Side-chain swaps in a minibinder against PurS

The target was the bacterial phosphoribosylformylglycinamidine synthase subunit PurS.

Target sequence: MKVRVTVMLKEGVLDPQGKAIDHALQTLGFPGVSDVRVGKIIELDVAGTDRAAVTKQAEKMASNLLANMVIEDFSVEVLA

Starting binder sequence: SKEVEYRLRRMPKLVEKYKNYFRKYGGELSELRKKYLIDDLKEHLEEMGKIIVAEDPSLKEEMEKLVEEYVKEVEDVANN

Folding the sequences together gives this model.
């Protein structure tokens, strides 16, 4: 089954890449922009036909490796 | 500057989040997982330091030393 794991920084964690993008956008003439946050999307194929079982396994993959549990949150979606 | 001071205050807060995580969960983490988290912290601190150095280039060597010191602080907690 195809799975999407979305990873974003937790609320209140400073995002240096987001700050750099915000500054660049202001320089390029887009001053109405603030609070730019950058995340990652990880798509993988997980063996199995049971959506609930595949979801739980992907959640374990995320908590053990794909997300930095100190500073990031994640969500899991089984695509089809 | 105030922007430099704000970012300098955020570095030790980020470091403390990692130290607290390792104090609480470090005994349950594999060596590979610890390395992954510490490498992520180092990259995050380096990106924060680049923003500071872009605003005040005279701080380059100080930022490099500070990042190394912070990474060592976390390594000490993670490995003890």
């Amino acid at each position: 089954m195809k799975v999407r794991v979305t990873v974003m920084l937790k609320e209140g964690v400073l995002d240096p890449q987001g700050k750099a993008i915000d500054h660049a956008l202001q320089t390029l003439g887009f001053p109405g922009v603030s609070d730019v946050r950058v995340g990652k999307i990880i798509e993988l194929d997980v063996a199995g036909t049971d959506r609930a079982a595949v979801t739980k396994q992907a959640e374990k993959m995320a908590s053990n490796l794909l997300a930095n549990m100190v500073i990031e949150d994640f969500s899991v979606e089984v695509l089809a | 500057s105030k922007e430099v001071e704000y970012r300098l205050r955020r570095m030790p807060k980020l470091v403390e989040k990692y130290k607290n995580y390792f104090r609480k969960y470090g005994g349950e983490l594999s060596e590979l997982r610890k390395k992954y988290l510490i490498d992520d912290l180092k990259e995050h601190l380096e990106e924060m330091g680049k923003i500071i150095v872009a605003e005040d280039p005279s701080l380059k060597e100080e930022m490099e030393k500070l990042v190394e010191e912070y990474v060592k602080e976390v390594e000490d907690v993670a490995n003890n």

All structures here were computed rather than measured, so every effect on binding should be read as a prediction.

Grafting R33K onto the starting design left its predicted grip on the target about the same. Arg33, on the binder's second helix, had hydrogen-bonded to the backbone of target Ser63 and Asn64 and rested against Asn64. Lysine kept the Asn64 interactions but lost the bond to Ser63, while binder Tyr36 gained contact with target Leu65. Another long, positively charged side chain seemed an adequate substitute, and the start remained the running best.

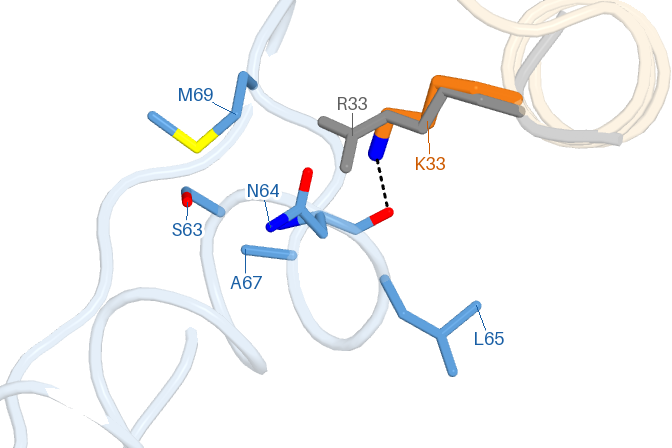
R33K beside target Ser63, Asn64, Leu65, Ala67 and Met69, with the old side chain in gray, the new one in orange and target residues in blue. Here and below, any dashes link polar atoms that lie close in one sampled model; some don't hold up in repeat predictions, and the text doesn't count them.

The next variant was Y18L+L37D, and predicted binding was greatly diminished by it. Tyr18, on the binder's first helix, had hydrogen-bonded to target Asn68 and lain against Val70 and Ile71. Leu37, on the second, had touched target Asn68 and Val70. The variant could not be placed reliably on the target. Losing the tyrosine or putting a charge beside a nonpolar patch could each have hurt, but the pair did not separate those effects.

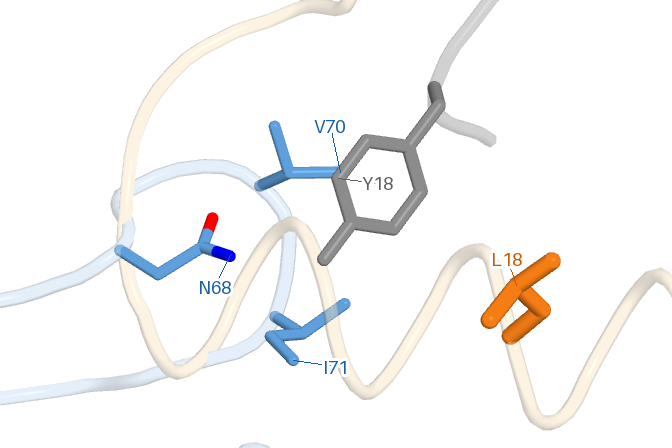
Y18L with target Asn68, Val70 and Ile71, the variant overlaid on the earlier design's pose.

Tighter binding was computed for Y6N+I51L. Position 6, on the binder's first helix, made no lasting contact with the target as tyrosine or asparagine. On the second helix, Ile51 had touched target Pro16, and leucine reached both Pro16 and Lys19. Leucine branches farther from the backbone, which may have helped it meet the hydrocarbon part of that lysine, though neither swap was tested alone. Both were carried forward in the new running best.

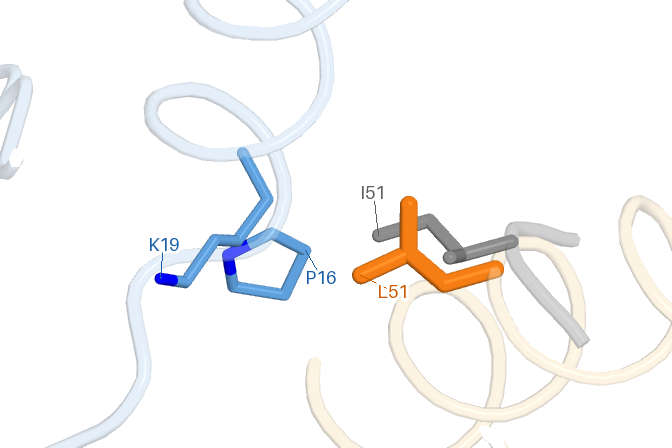
I51L beside target Pro16 and Lys19.

When R10H+R33F was introduced, the predicted verdict was severe impairment. Arg10, on the binder's first helix, had hydrogen-bonded to the backbone of target Gly12 and leaned on target Leu14. Binder Arg33 had bonded to the backbone of target Ser63, Asn64 and Ala67. No dependable bound arrangement emerged for the variant. Histidine has less reach than arginine and phenylalanine's ring cannot donate those bonds, so either swap or both could have been responsible.

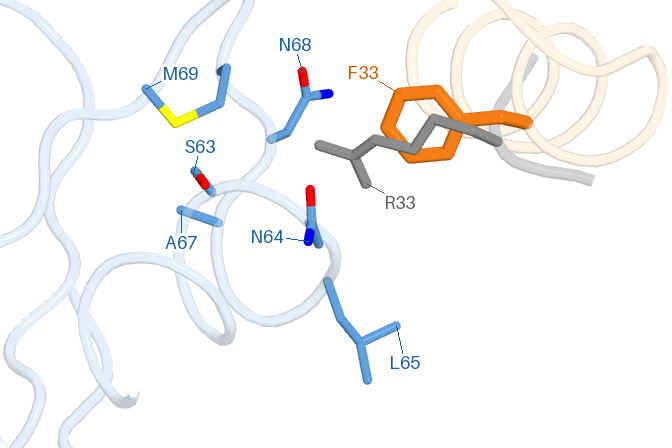
R33F among target Ser63, Asn64, Leu65, Ala67, Asn68 and Met69.

Where L14V was made, the binder's predicted affinity slipped. Its own Leu14, on the first helix, had only grazed target Ile71, and valine made no consistent contact, although binder His44 picked up contact with Ile71. The shorter, beta-branched valine may have filled the space less well or suited the helix less, since the lost contact was so light.

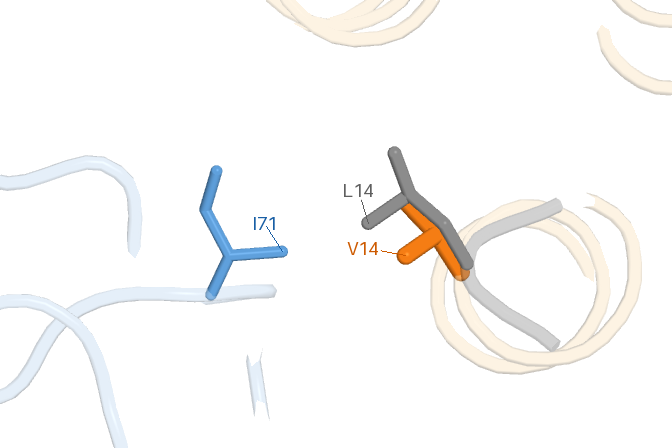
The binder's L14V swap near target Ile71.

With R10W+E47V, modelled binding weakened sharply. Tryptophan lay against target Leu14 and Pro16 but gave up arginine's bond to Gly12. Valine, on the binder's second helix, touched target Pro16 as Glu47 had. Binder Met48 and Leu51 gained contacts with target Pro16 and Ala20, respectively, while binder Tyr18 lost target Ile71 and binder His44 lost its backbone bond to target Leu14. The added nonpolar contact apparently did not repay those losses, though neither swap could be blamed individually.

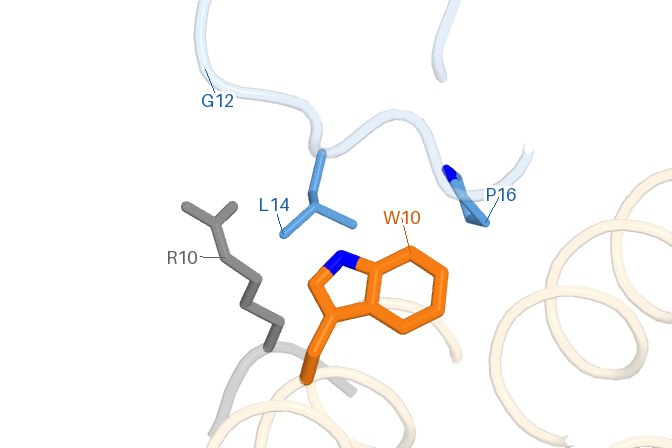
R10W beside target Gly12, Leu14 and Pro16.

Grafting H44E onto the running best greatly loosened its predicted grip. His44, on the binder's second helix, had hydrogen-bonded to the backbone of target Leu14 and sat against Pro16, whereas glutamate merely brushed target Ile71. Binder Arg10 also lost its bond to target Gly12, and binder Tyr18 and Glu47 parted from target Ile71 and Pro16, respectively. A charged glutamate has neither a ring nor a side-chain hydrogen to donate, and the wider losses suggested that histidine had helped seat its neighbors.

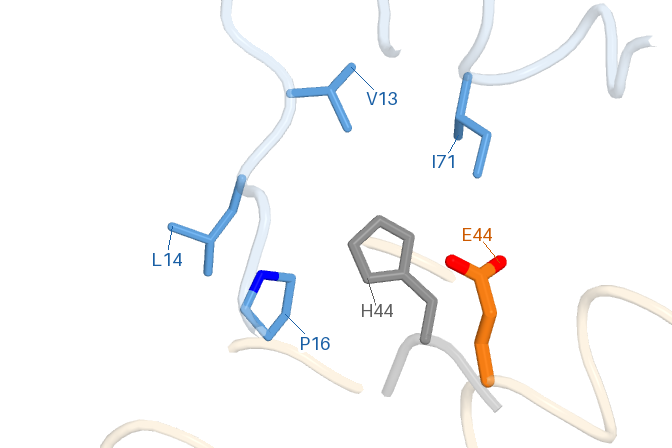
H44E among target Val13, Leu14, Pro16 and Ile71.

Y36M was examined next, and predicted binding was enhanced by it. Tyr36, on the binder's second helix, had made only glancing contact with target Leu65, while methionine settled against it. A flexible, nonpolar chain probably fitted that leucine better than a rigid ring did. Although binder Leu37 lost contact with target Val70, this variant became the running best.

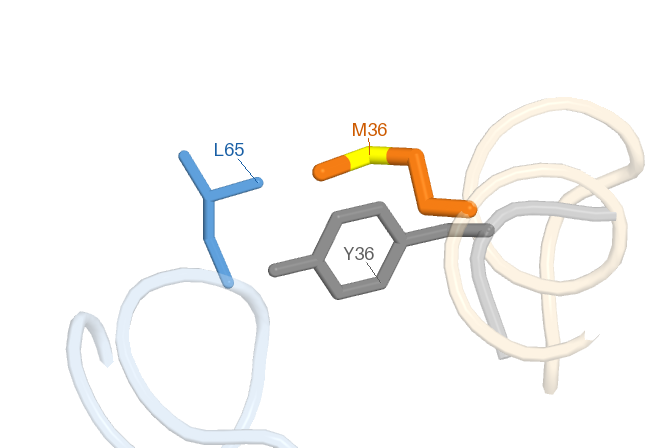
Y36M beside target Leu65.

Essentially unaltered binding was computed for R10V. Valine gave up the hydrogen bond to target Gly12 but stayed against target Leu14. That suggested the bond was dispensable as long as the nonpolar contact and the surrounding interface held. The running best kept its arginine.

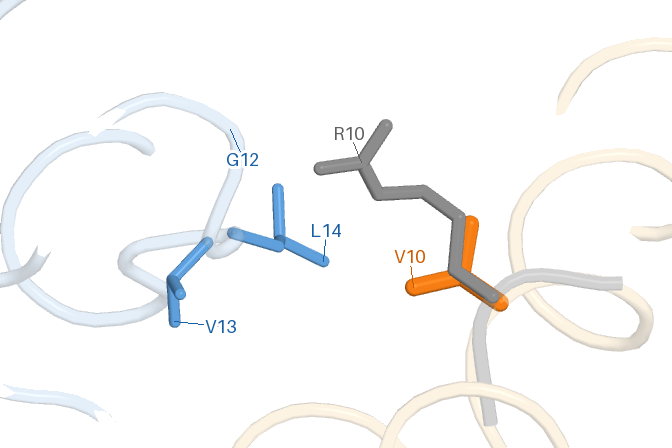
R10V near target Gly12, Val13 and Leu14.

When R10K was introduced, the predicted verdict was no real change. Lysine also touched target Leu14 without bonding to Gly12. It retained the positive charge yet fared much like valine, so charge seemed to matter little here. This swap was not carried forward either.

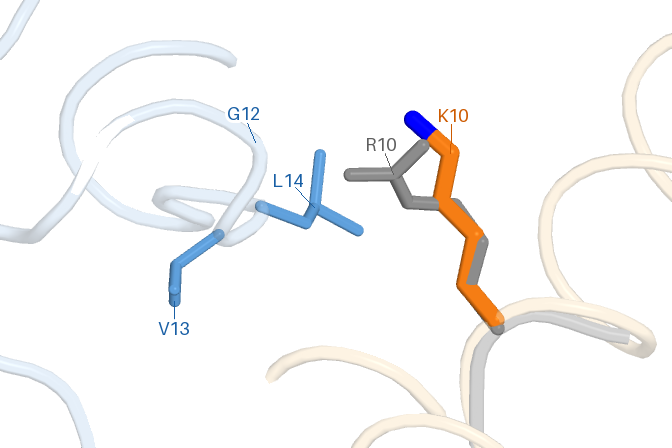
R10K near target Gly12, Val13 and Leu14.

Where L14D was made, computed affinity fell steeply. The binder's light touch on target Ile71 at this position disappeared, as did the hydrogen bonds from binder Asp40 to target Asn68 and from binder His44 to the backbone of target Leu14. Aspartate is costly to shield from water, and placing it in a leucine's space may have disturbed how the two helices met the target.

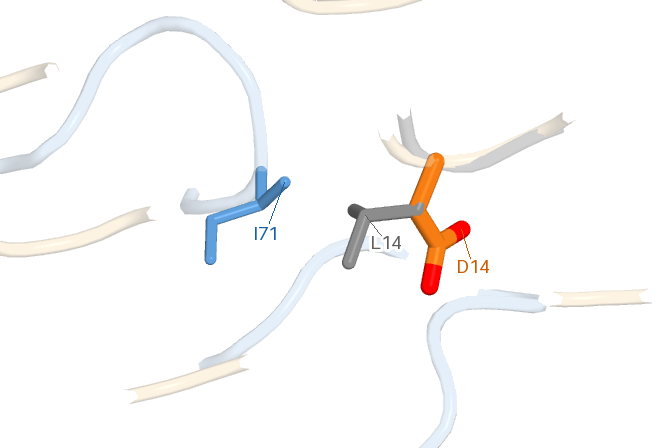
The binder's L14D swap near target Ile71.

With D40G, predicted binding weakened. Asp40, on the binder's second helix, had hydrogen-bonded to target Asn68, and glycine offered no stable contact in its place. The missing bond was the simplest explanation, though glycine's flexibility could also have loosened the helix.

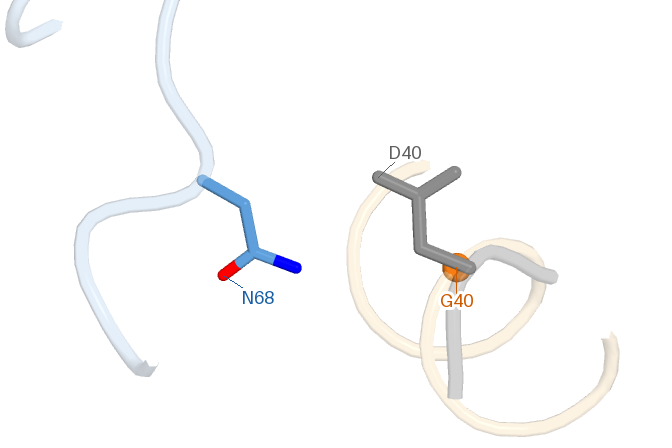
D40G beside target Asn68.

Grafting R33N onto the running best loosened its modelled grip. Arginine had been bonding to the backbone of target Asn64 and Ala67, while asparagine scarcely reached Asn64. Binder Leu37 regained target Val70, but that did not make up the difference. Set beside the tolerated lysine, this suggested that position 33 needed length, positive charge or both to engage the target's backbone.

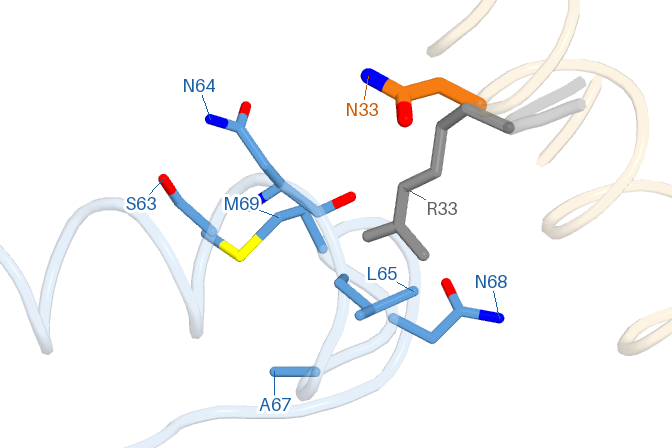
R33N among target Ser63, Asn64, Leu65, Ala67, Asn68 and Met69.

The next variant was N20E, and predicted binding was largely unaffected by it. Neither asparagine nor glutamate at this spot on the binder's first helix stayed in touch with the target, which probably explained why the added charge mattered so little. The running best stayed as it was.

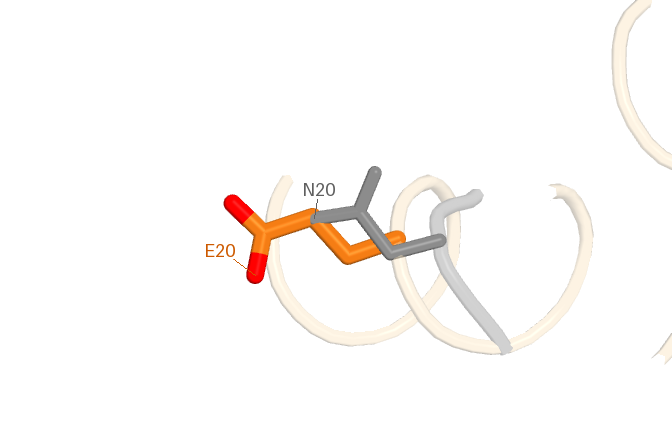
N20E on the binder, with no target residue near enough to draw.

Tighter binding was computed for R7I. Arg7, on the binder's first helix, had no persistent contact with the target, and isoleucine just skimmed target Leu14. A little more nonpolar surface beside that leucine may have helped, but so faint a contact did not fully explain the gain. The swap joined the running best.

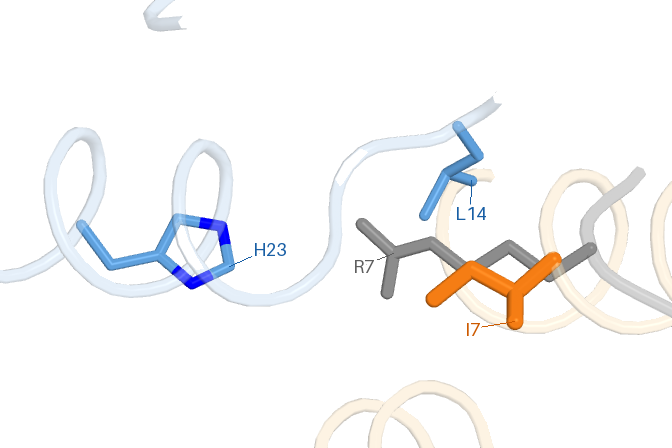
R7I with target Leu14 and His23.

When L14F was introduced, the predicted verdict was a large impairment. Phenylalanine pressed against target Val13 and Ile71, where the binder's leucine had only grazed Ile71, but binder Asp40 lost its hydrogen bond to target Asn68. The bulky ring may have pushed the interface out of alignment. With smaller, charged and larger replacements all faring worse, this position appeared to depend on leucine's particular size and nonpolar shape.

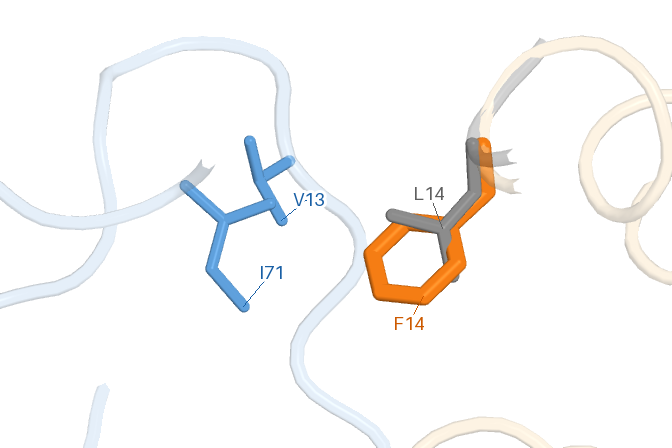
The binder's L14F swap beside target Val13 and Ile71.

Where L37H was made, expected affinity slipped. Histidine formed a hydrogen bond to target Asn68, which leucine had simply rested against, and binder Lys17 and Arg33 gained contact with target Val13 and Asn64, respectively. However, binder Tyr21 lost target Met69, and Arg33 lost its backbone bonds to target Ser63 and Ala67. Accommodating the polar ring seemed to cost more nearby than its new bond returned.

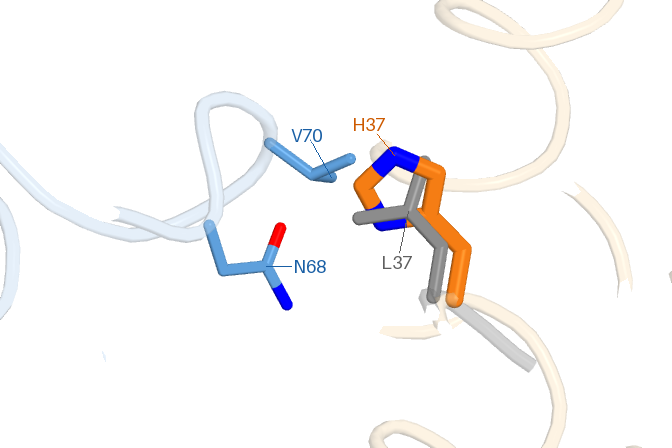
L37H beside target Asn68 and Val70.

With Y18R, predicted binding weakened drastically. The binder's tyrosine had combined a hydrogen bond to target Asn68 with packing against Val70 and Ile71. The variant's placement was too uncertain to read new contacts from it. Arginine can form hydrogen bonds too, but its flexible, charged side chain was probably a poor replacement for an aromatic ring on that nonpolar patch.

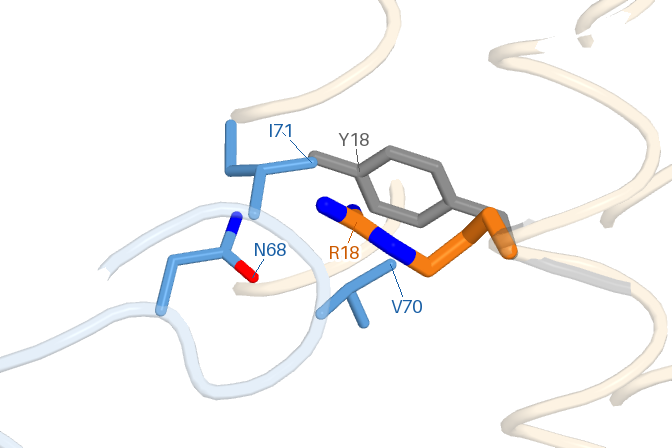
Y18R with target Asn68, Val70 and Ile71, the variant overlaid on the earlier design's pose.

The best design overall carried Y6N+R7I+Y36M+I51L. It was predicted to bind far better than the start, and its interface was modelled with confidence.

Final binder sequence: SKEVENILRRMPKLVEKYKNYFRKYGGELSELRKKMLIDDLKEHLEEMGKLIVAEDPSLKEEMEKLVEEYVKEVEDVANN

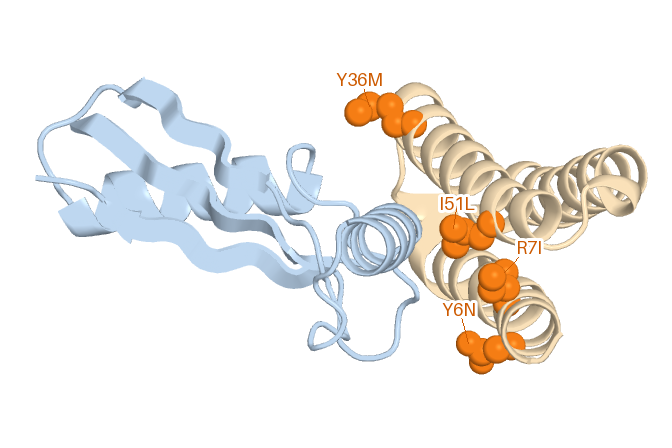
The whole final complex, with the target in pale blue, the binder in pale orange and the side chains that differ from the start as orange spheres.

The predictions favored a binder that held two stretches of PurS at once. Along target Ser63 to Ile71, they favored binder Tyr18 and Asp40 for hydrogen bonds to target Asn68, with binder Leu37 packed against the same residue. The rings of binder Tyr18 and Tyr21 together covered target Met69, Val70 and Ile71. Binder position 33 did best with a long, positive side chain that could reach the target's backbone, and position 36 preferred methionine to tyrosine against target Leu65.

Along target Gly12 to Lys19, the predictions favored binder His44 for its backbone hydrogen bond, surrounded by packing from binder Glu47, Met48 and Leu51 and a light touch from Ile7. Binder position 10 accepted arginine, lysine or valine against target Leu14, while the binder's own position 14 preferred leucine despite hardly meeting the target. The swaps to avoid on these predictions were charged replacements at binder positions 14, 18 and 44, a smaller or bulkier residue at 14, shortened side chains at 33 and 40, and histidine at 37. Extra contact also tended to be a poor trade when it cost neighboring residues their hydrogen bonds.